# Fitting a minibinder to a Haloferax DUF4258 protein

The target is a DUF4258 domain-containing protein from Haloferax: MAVEPPPAEFTAYEPTRHVIQHAKGLSKGPNRHVDADLLRECIESGAARKVNRGMWRFEKEIAGVEFAVVVSSDSNEIITAFPTVVNRAEAEHIGYWADDELDDLEAAQEYHEQKPREY

The starting design is a 63-residue minibinder: MSEEFIREEREFEEEFRRLVEEFRRSLEEGEDPKDALNLFQYKLDSLVIYFLFFVREYVRRLQ

Here is the predicted structure of the unmutated complex.
């Protein structure tokens, strides 16, 4: 029996409490690369990939930066979102992201790259 | 230390406590420990990155 991917509709998901703060784009927050428009773009037009039982991620490249949005298919919640690849040269050429945003995105990408993918 | 920093530190501590409580409750309710740990780790990573970037921006503004 084939495993069905989770819904590709942003409105099907509830953010977790801490993601809600990030997704609302609190201007005083340090991490602007995770906002509601980005989450919607990844979920509605990104490629879905199963992480493990009950968890999926949507991956999408946005102006030289690839993001992953992780969801729970058991509870339809957005768990987290982070950059997985930052192509600095391409991103600088496109010019969508400011230099300080790219610095933060690279730091976030490096942080997540160093973590074990499975336990 | 500024009121802003203390507020963000307090919010971090509060969210961390909630994540630990959620993790413990998952184990008490019989969830597979590997699944509970994986979920906890994803949420913790997000919390840590948020606070770290706040600290980076805070330091940048002092310069």
């Amino acid at each position: 029996m084939a495993v069905e991917p989770p819904p590709a509709e942003f409105t099907a998901y509830e953010p977790t409490r801490h993601v809600i703060q990030h997704a609302k784009g609190l201007s005083k927050g340090p991490n602007r690369h995770v906002d509601a428009d980005l989450l919607r773009e990844c979920i509605e037009s990104g490629a879905a990939r199963k992480v493990n039982r009950g968890m999926w991620r949507f991956e999408k490249e946005i102006a030289g930066v690839e993001f992953a949005v992780v969801v729970s298919s058991d509870s339809n919640e957005i768990i987290t979102a982070f950059p997985t690849v930052v192509n600095r040269a391409e991103a600088e050429h496109i010019g969508y992201w400011a230099d300080d945003e790219l610095d933060d995105l690279e730091a976030a990408q490096e942080y997540h790259e160093q973590k074990p993918r499975e336990y | 230390m500024s009121e802003e920093f203390i507020r963000e530190e307090r919010e971090f501590e509060e969210e961390f406590r909630r994540l630990v409580e959620e993790f413990r409750r998952s184990l008490e309710e019989g969830e597979d420990p590997k699944d509970a740990l994986n979920l906890f780790q994803y949420k913790l990573d997000s919390l840590v990155i948020y606070f770290l970037f706040f600290v980076r921006e805070y330091v940048r503004r002092l310069q």

The binder's second helix makes most of the contact. It runs from a largely nonpolar target surface around Met55, Ile79 and Phe82 to a target helix bearing Tyr111, Ala108, Ala107 and the acidic Asp104. The binder's first helix reaches the target's Arg17.

All structures and effects on binding here are computational predictions, not measurements. Each design is made from, and compared with, the best one so far, called the template.

## Along the second helix

The first design combines N38L, Y42L, F54M and E57Y. The binder's Tyr42 rests against the target's Val51, Met55, Val70, Thr80 and Phe82. Asn38 grazes the same area, Phe54 brushes target Pro30, and Glu57 has no regular partner. In the prediction, these edits appear to compromise binding. The binder cannot be placed reliably, so its contacts cannot tell us which edit is responsible.

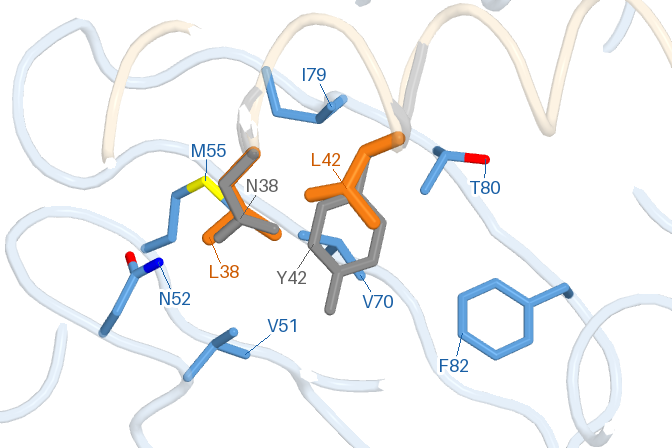
Y42L and N38L are overlaid on the template's pose, with old side chains gray, new ones orange and target residues, including Met55, Val70 and Phe82, blue. The close-ups each come from a single predicted structure, whose polar contacts are dashed; some don't hold up in repeat predictions, and the text doesn't count them.

Next come D35A and R56P. Both original residues form salt bridges, Asp35 with target Arg53 and Arg56 with target Asp104. Predicted binding goes down, and no clear pose emerges. Losing the charge pairs could explain this, as could proline's tendency to disrupt a helix.

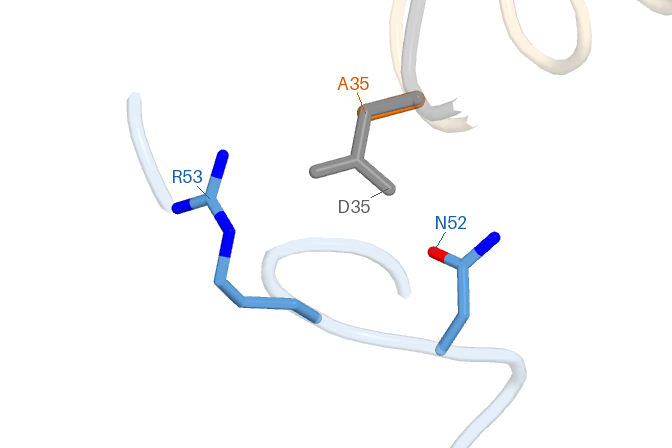
D35A is overlaid on the template's pose beside target Asn52 and Arg53.

R56L alone replaces the arginine that pairs with target Asp104. The edit is expected to weaken binding, and the binder's placement is again uncertain. Leucine suits a helix well, so the likely cost is the loss of a long, positive side chain facing an acidic patch.

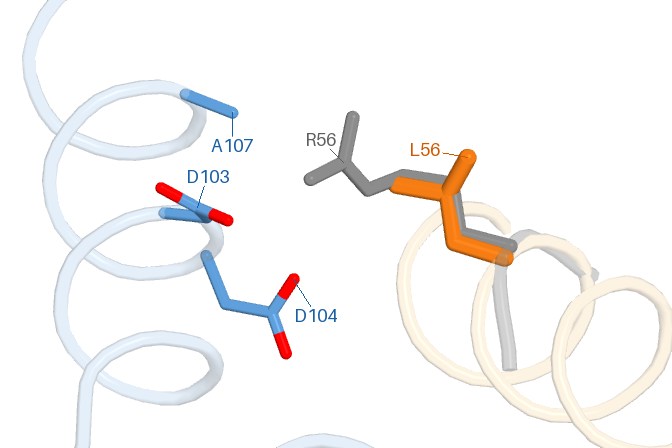
R56L is overlaid on the template's pose near target Asp104, Asp103 and Ala107.

N38I and L52M alter two lightly engaged positions: Asn38 only skims the target's Val51, Asn52 and Met55, and Leu52 makes no lasting contact. As modelled, the pair appears to boost binding, and this design becomes the template. Ile38 settles against target Met55, and Met52 reaches target Ala107. Nearby, Tyr42 gains a hydrogen bond to target Arg57, while Asp35 loses its salt bridge. Better nonpolar packing is a plausible reason for the gain, though the edits cannot be credited separately.

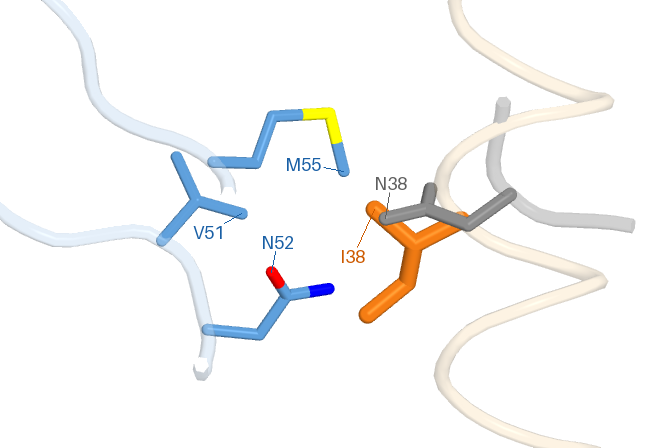
N38I is shown with target Val51, Asn52 and Met55.

I49M and F53I sit opposite the target helix. Ile49 touches the target's Ala108, Tyr111 and His112, while Phe53 spans its Pro30, His33, Asp104 and Ala108. What happens to predicted binding is that it goes down. Met49 keeps the old partners and adds target Phe82, but Ile53 retains only Asp104. A small, branched side chain probably cannot bridge the target's loop and helix as the ring does, although I49M may also contribute.

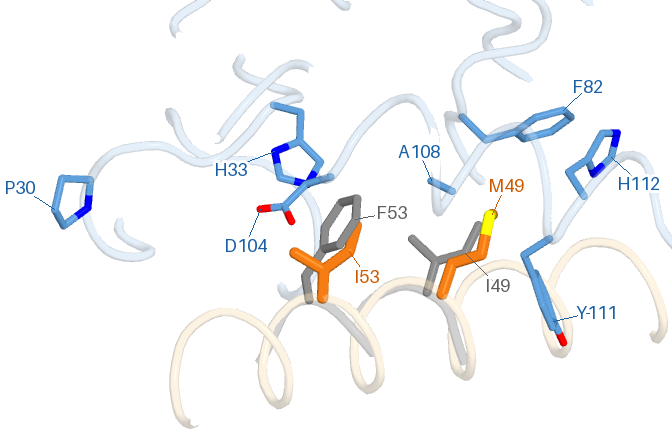
F53I and I49M are shown among target residues including Pro30, His33, Asp104 and Tyr111.

The next design pairs D35H with M52L. In the template, Asp35 hydrogen-bonds to target Asn52, and Met52 leans on target Ala107. These edits are expected to weaken binding. His35 finds the target's Met55 and the backbone of its Arg53, but Leu52 holds on to nothing. The binder also shifts, and Arg56 loses its salt bridge to target Asp104. Those losses may outweigh the new contacts.

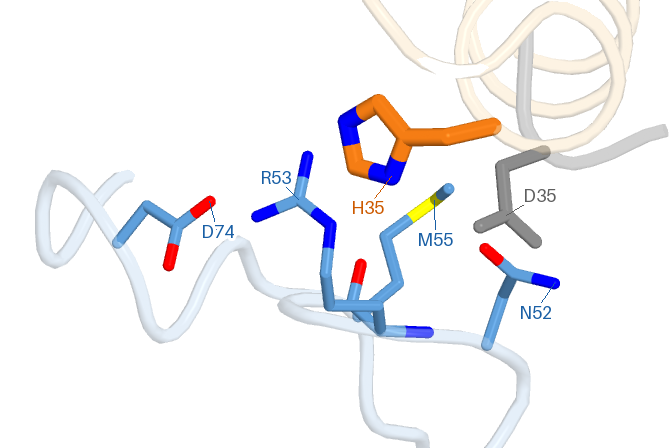
D35H is shown with target Asn52, Arg53, Met55 and Asp74.

Y50Q replaces a ring nestled among the target's His18, His22, Pro30 and Asn31. Per the computation, it appears to compromise binding. Gln50 only grazes target Gln21, and further along, Met52 and Arg60 lose their contacts with target Ala107 and Asp104. Glutamine likely lacks the broad, flat face that stacks well against histidine and proline rings.

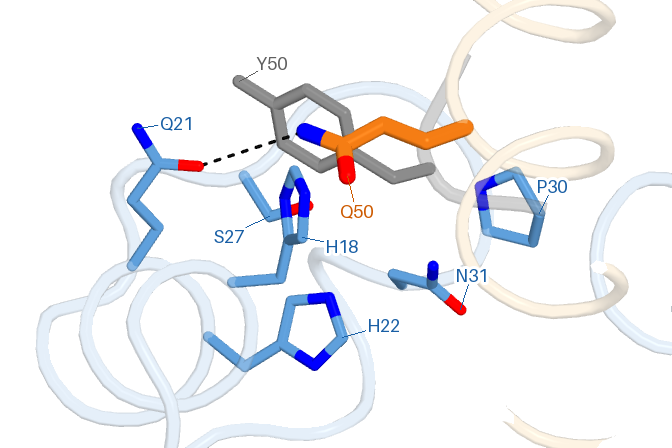
Y50Q is shown with target residues including His18, Gln21, His22 and Pro30.

## The charged edges and the target helix

R18Q and R56M remove two positive charges. Binder Arg18 lies close to the like-charged target Arg17, while Arg56 pairs with target Asp104. Predicted binding drops sharply, with no dependable pose. Any relief from repulsion at position 18 seems insufficient, and the earlier R56L result makes the missing Arg56 a likely contributor.

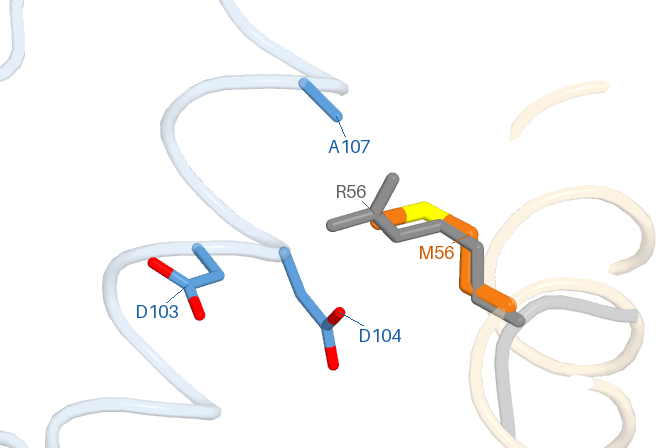
R56M is shown with target Asp103, Asp104 and Ala107.

E15D and V48T come next. Glu15 forms a salt bridge with target Arg17, and Val48 sits against target Tyr111. Together the edits are expected to weaken binding greatly, and the binder's position becomes unclear. Aspartate shortens the acid's reach and threonine puts a hydroxyl into a nonpolar contact, but this design cannot separate their effects.

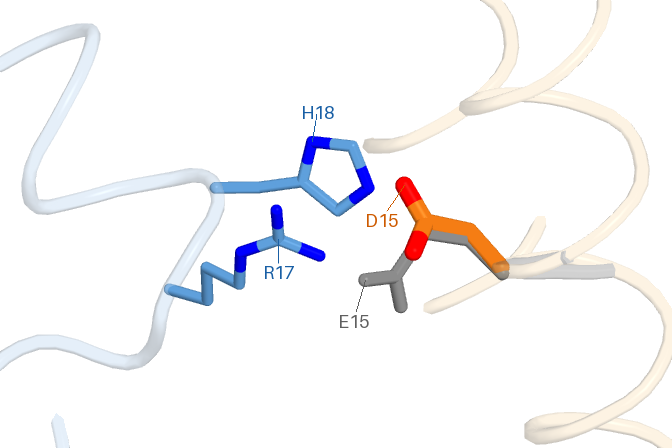
E15D is overlaid on the template's pose beside target Arg17 and His18.

E57A removes an acid with mixed surroundings: Glu57 pairs with target Arg32 but also lies near the negative target Asp100. In the model, the edit appears to be neutral for binding, so the template stays. Ala57 touches target Pro30, and binder Arg60 gains a salt bridge to Asp100. These gains, with less repulsion, may offset the lost attraction.

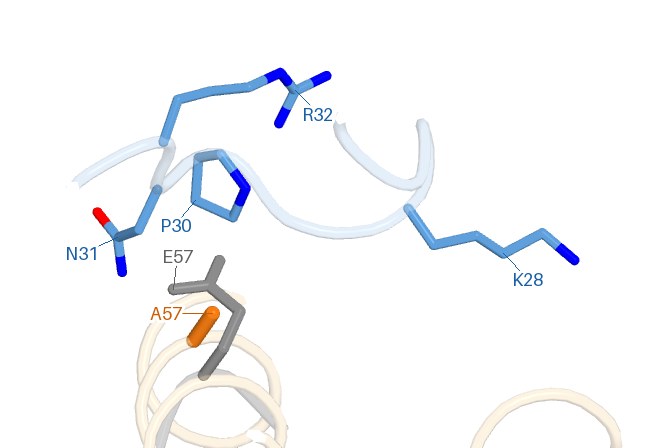
E57A is shown with target Lys28, Pro30, Asn31 and Arg32.

E15D and E57R change the glutamates that pair with target Arg17 and Arg32, respectively. What happens to computed binding is that it falls steeply. There is no trustworthy pose to inspect. Arg57 could repel the target's Arg32 in a way that alanine does not, but E15D may share the responsibility.

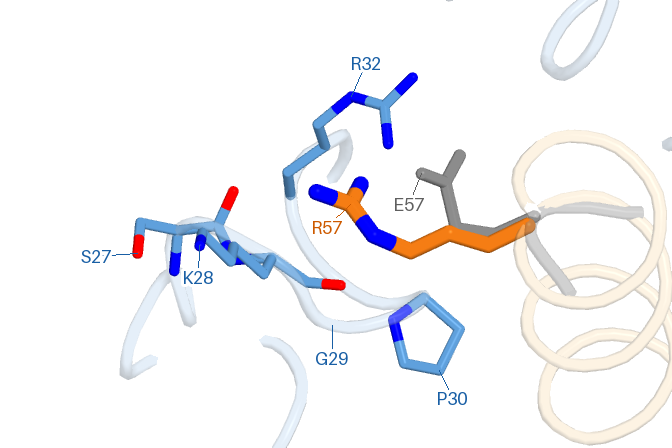
E57R is overlaid on the template's pose near target Lys28, Pro30 and Arg32.

V48I adds one carbon to the valine resting on target Tyr111. It is expected to leave binding about as is, and the template is unchanged. Ile48 meets the same ring, while binder Phe53 picks up target Gly25 and Leu26. Either branched, nonpolar side chain seems adequate here.

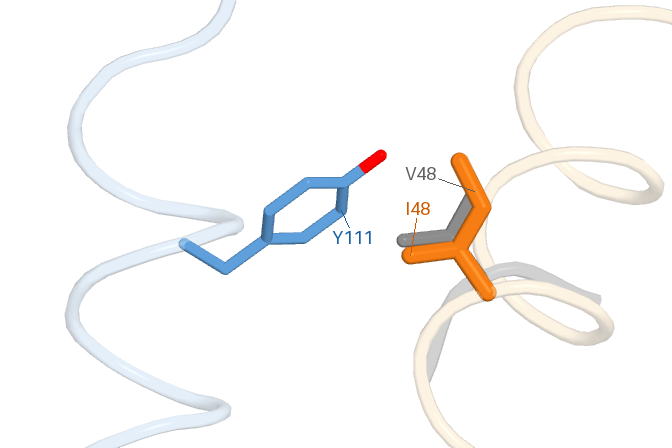
V48I is shown beside target Tyr111.

M52V and F53Y edit two neighbors. Met52 touches target Ala107, and Phe53 fits among the target's Pro30, His33, Asp104 and Ala108. As computed, the pair appears to compromise binding, leaving the pose unresolved. Valine may be too short to reach Ala107, or tyrosine's hydroxyl may be hard to accommodate. Neither idea is tested alone.

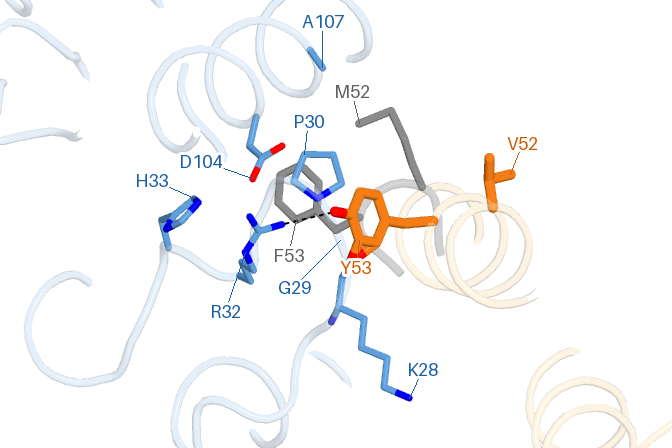
F53Y and M52V are shown with target residues including Pro30, His33, Asp104 and Ala107.

## The first helix and the start of the second

Another design combines E15D, E29R, Y42A and V48I. Glu15 pairs with target Arg17, Glu29 has no consistent partner, and Val48 touches target Tyr111. Tyr42 covers the target's Met55, Val70, Thr80 and Phe82 and hydrogen-bonds to its Arg57. Predicted binding goes up, and all four edits enter the template.

Asp15 keeps the salt bridge, Ile48 stays on Tyr111, and Arg29 remains unengaged. Ala42 now meets Tyr119 in the target's tail. Binder Asp45 gains a hydrogen bond to that tyrosine, Ile38 reaches target Glu118, and Asp35 again pairs with target Arg53. Removing the bulky ring may make room for the tail, though Y42A is never tested alone. E15D, present in two earlier steep drops, is evidently tolerated in this combination.

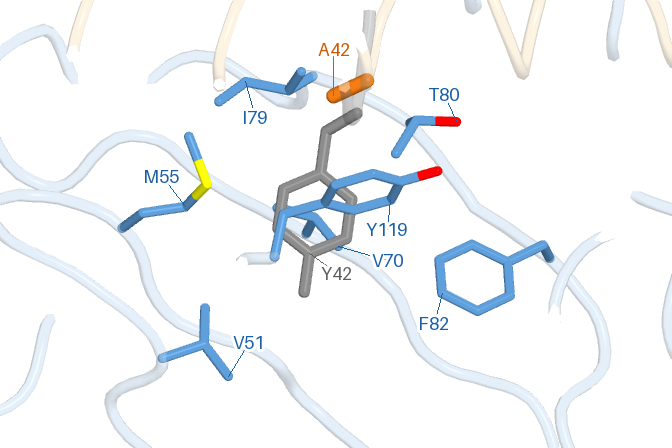
Y42A is shown with target residues including Met55, Thr80, Phe82 and Tyr119.

R17E and L37K change the binder's own Arg17 and Leu37, neither of which holds a stable contact with the target in this template. The pair is expected to improve binding, and both are carried forward. Lys37 forms a salt bridge with target Glu118, while Glu17 has no partner across the interface. Arg56 adds a contact with target Ala107, and Asp35 loses its bridge to target Arg53. The new charge pair may help, but so might an indirect effect of R17E.

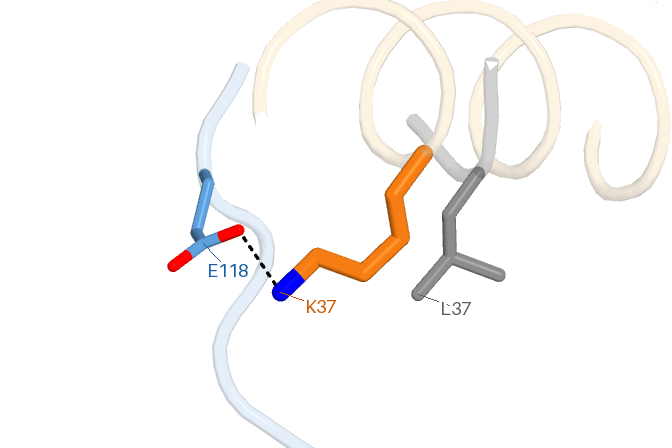
L37K is shown beside target Glu118.

F16K replaces a first-helix phenylalanine that makes no regular contact with the target. Per the prediction, it appears to boost binding, and the design becomes the template. Lys16 does not engage the target either, and the bridge from Lys37 to target Glu118 disappears. The contacts do not explain this gain. A change in overall charge or in how the binder's helices sit together is possible.

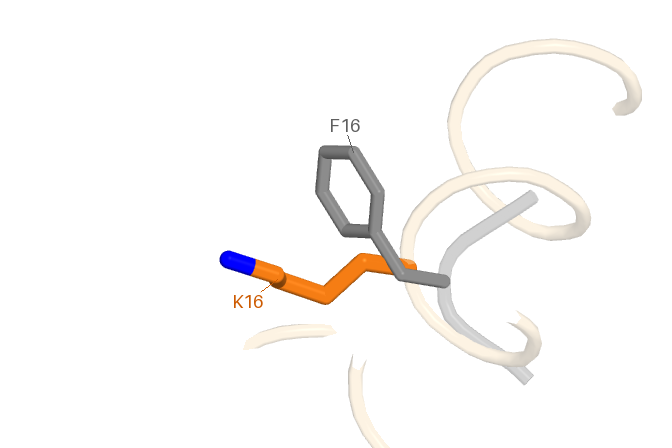
F16K is shown with no target residue close enough to be drawn.

## What this target wants from a binder

The best design carries E15D, F16K, R17E, E29R, L37K, N38I, Y42A, V48I and L52M. It is predicted to bind far better than the start, with a confidently modelled interface.

Its sequence is: MSEEFIREEREFEEDKERLVEEFRRSLERGEDPKDAKILFQAKLDSLIIYFMFFVREYVRRLQ

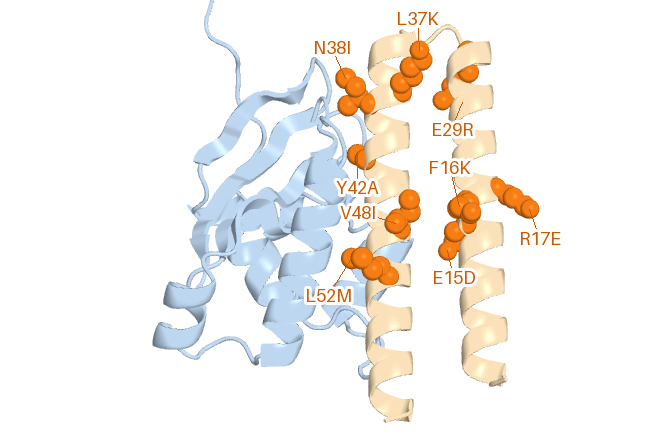
The whole final complex is shown with the target pale blue, the binder pale orange and side chains that differ from the start as orange spheres.

The predictions favor a helix with a long nonpolar face. Binder Ile38 and Leu39 cover target Met55, while Ile49, Met52 and either valine or isoleucine at position 48 line the target's Ala107, Ala108 and Tyr111. Aromatic rings at positions 50 and 53 suit the surface around target Pro30, with the most direct evidence for Tyr50. A small residue at 42 accompanies closer contact with the target's tail, where binder Asp45 hydrogen-bonds to Tyr119 and pairs with Arg117.

At the edges, the predictions favor complementary charges. Binder Arg56 opposite target Asp104 is the best-supported case. Arg60 beside it pairs with target Asp100 and Asp104, and an acid at binder position 15 meets target Arg17. Positions without target contacts can matter too, as lysine at 16 shows.

The predictions argue against making position 56 nonpolar or trading Tyr50 for glutamine. More tentatively, because these edits come only in combinations, they disfavor leucine or valine at 52, isoleucine or tyrosine at 53, threonine at 48 and arginine at 57.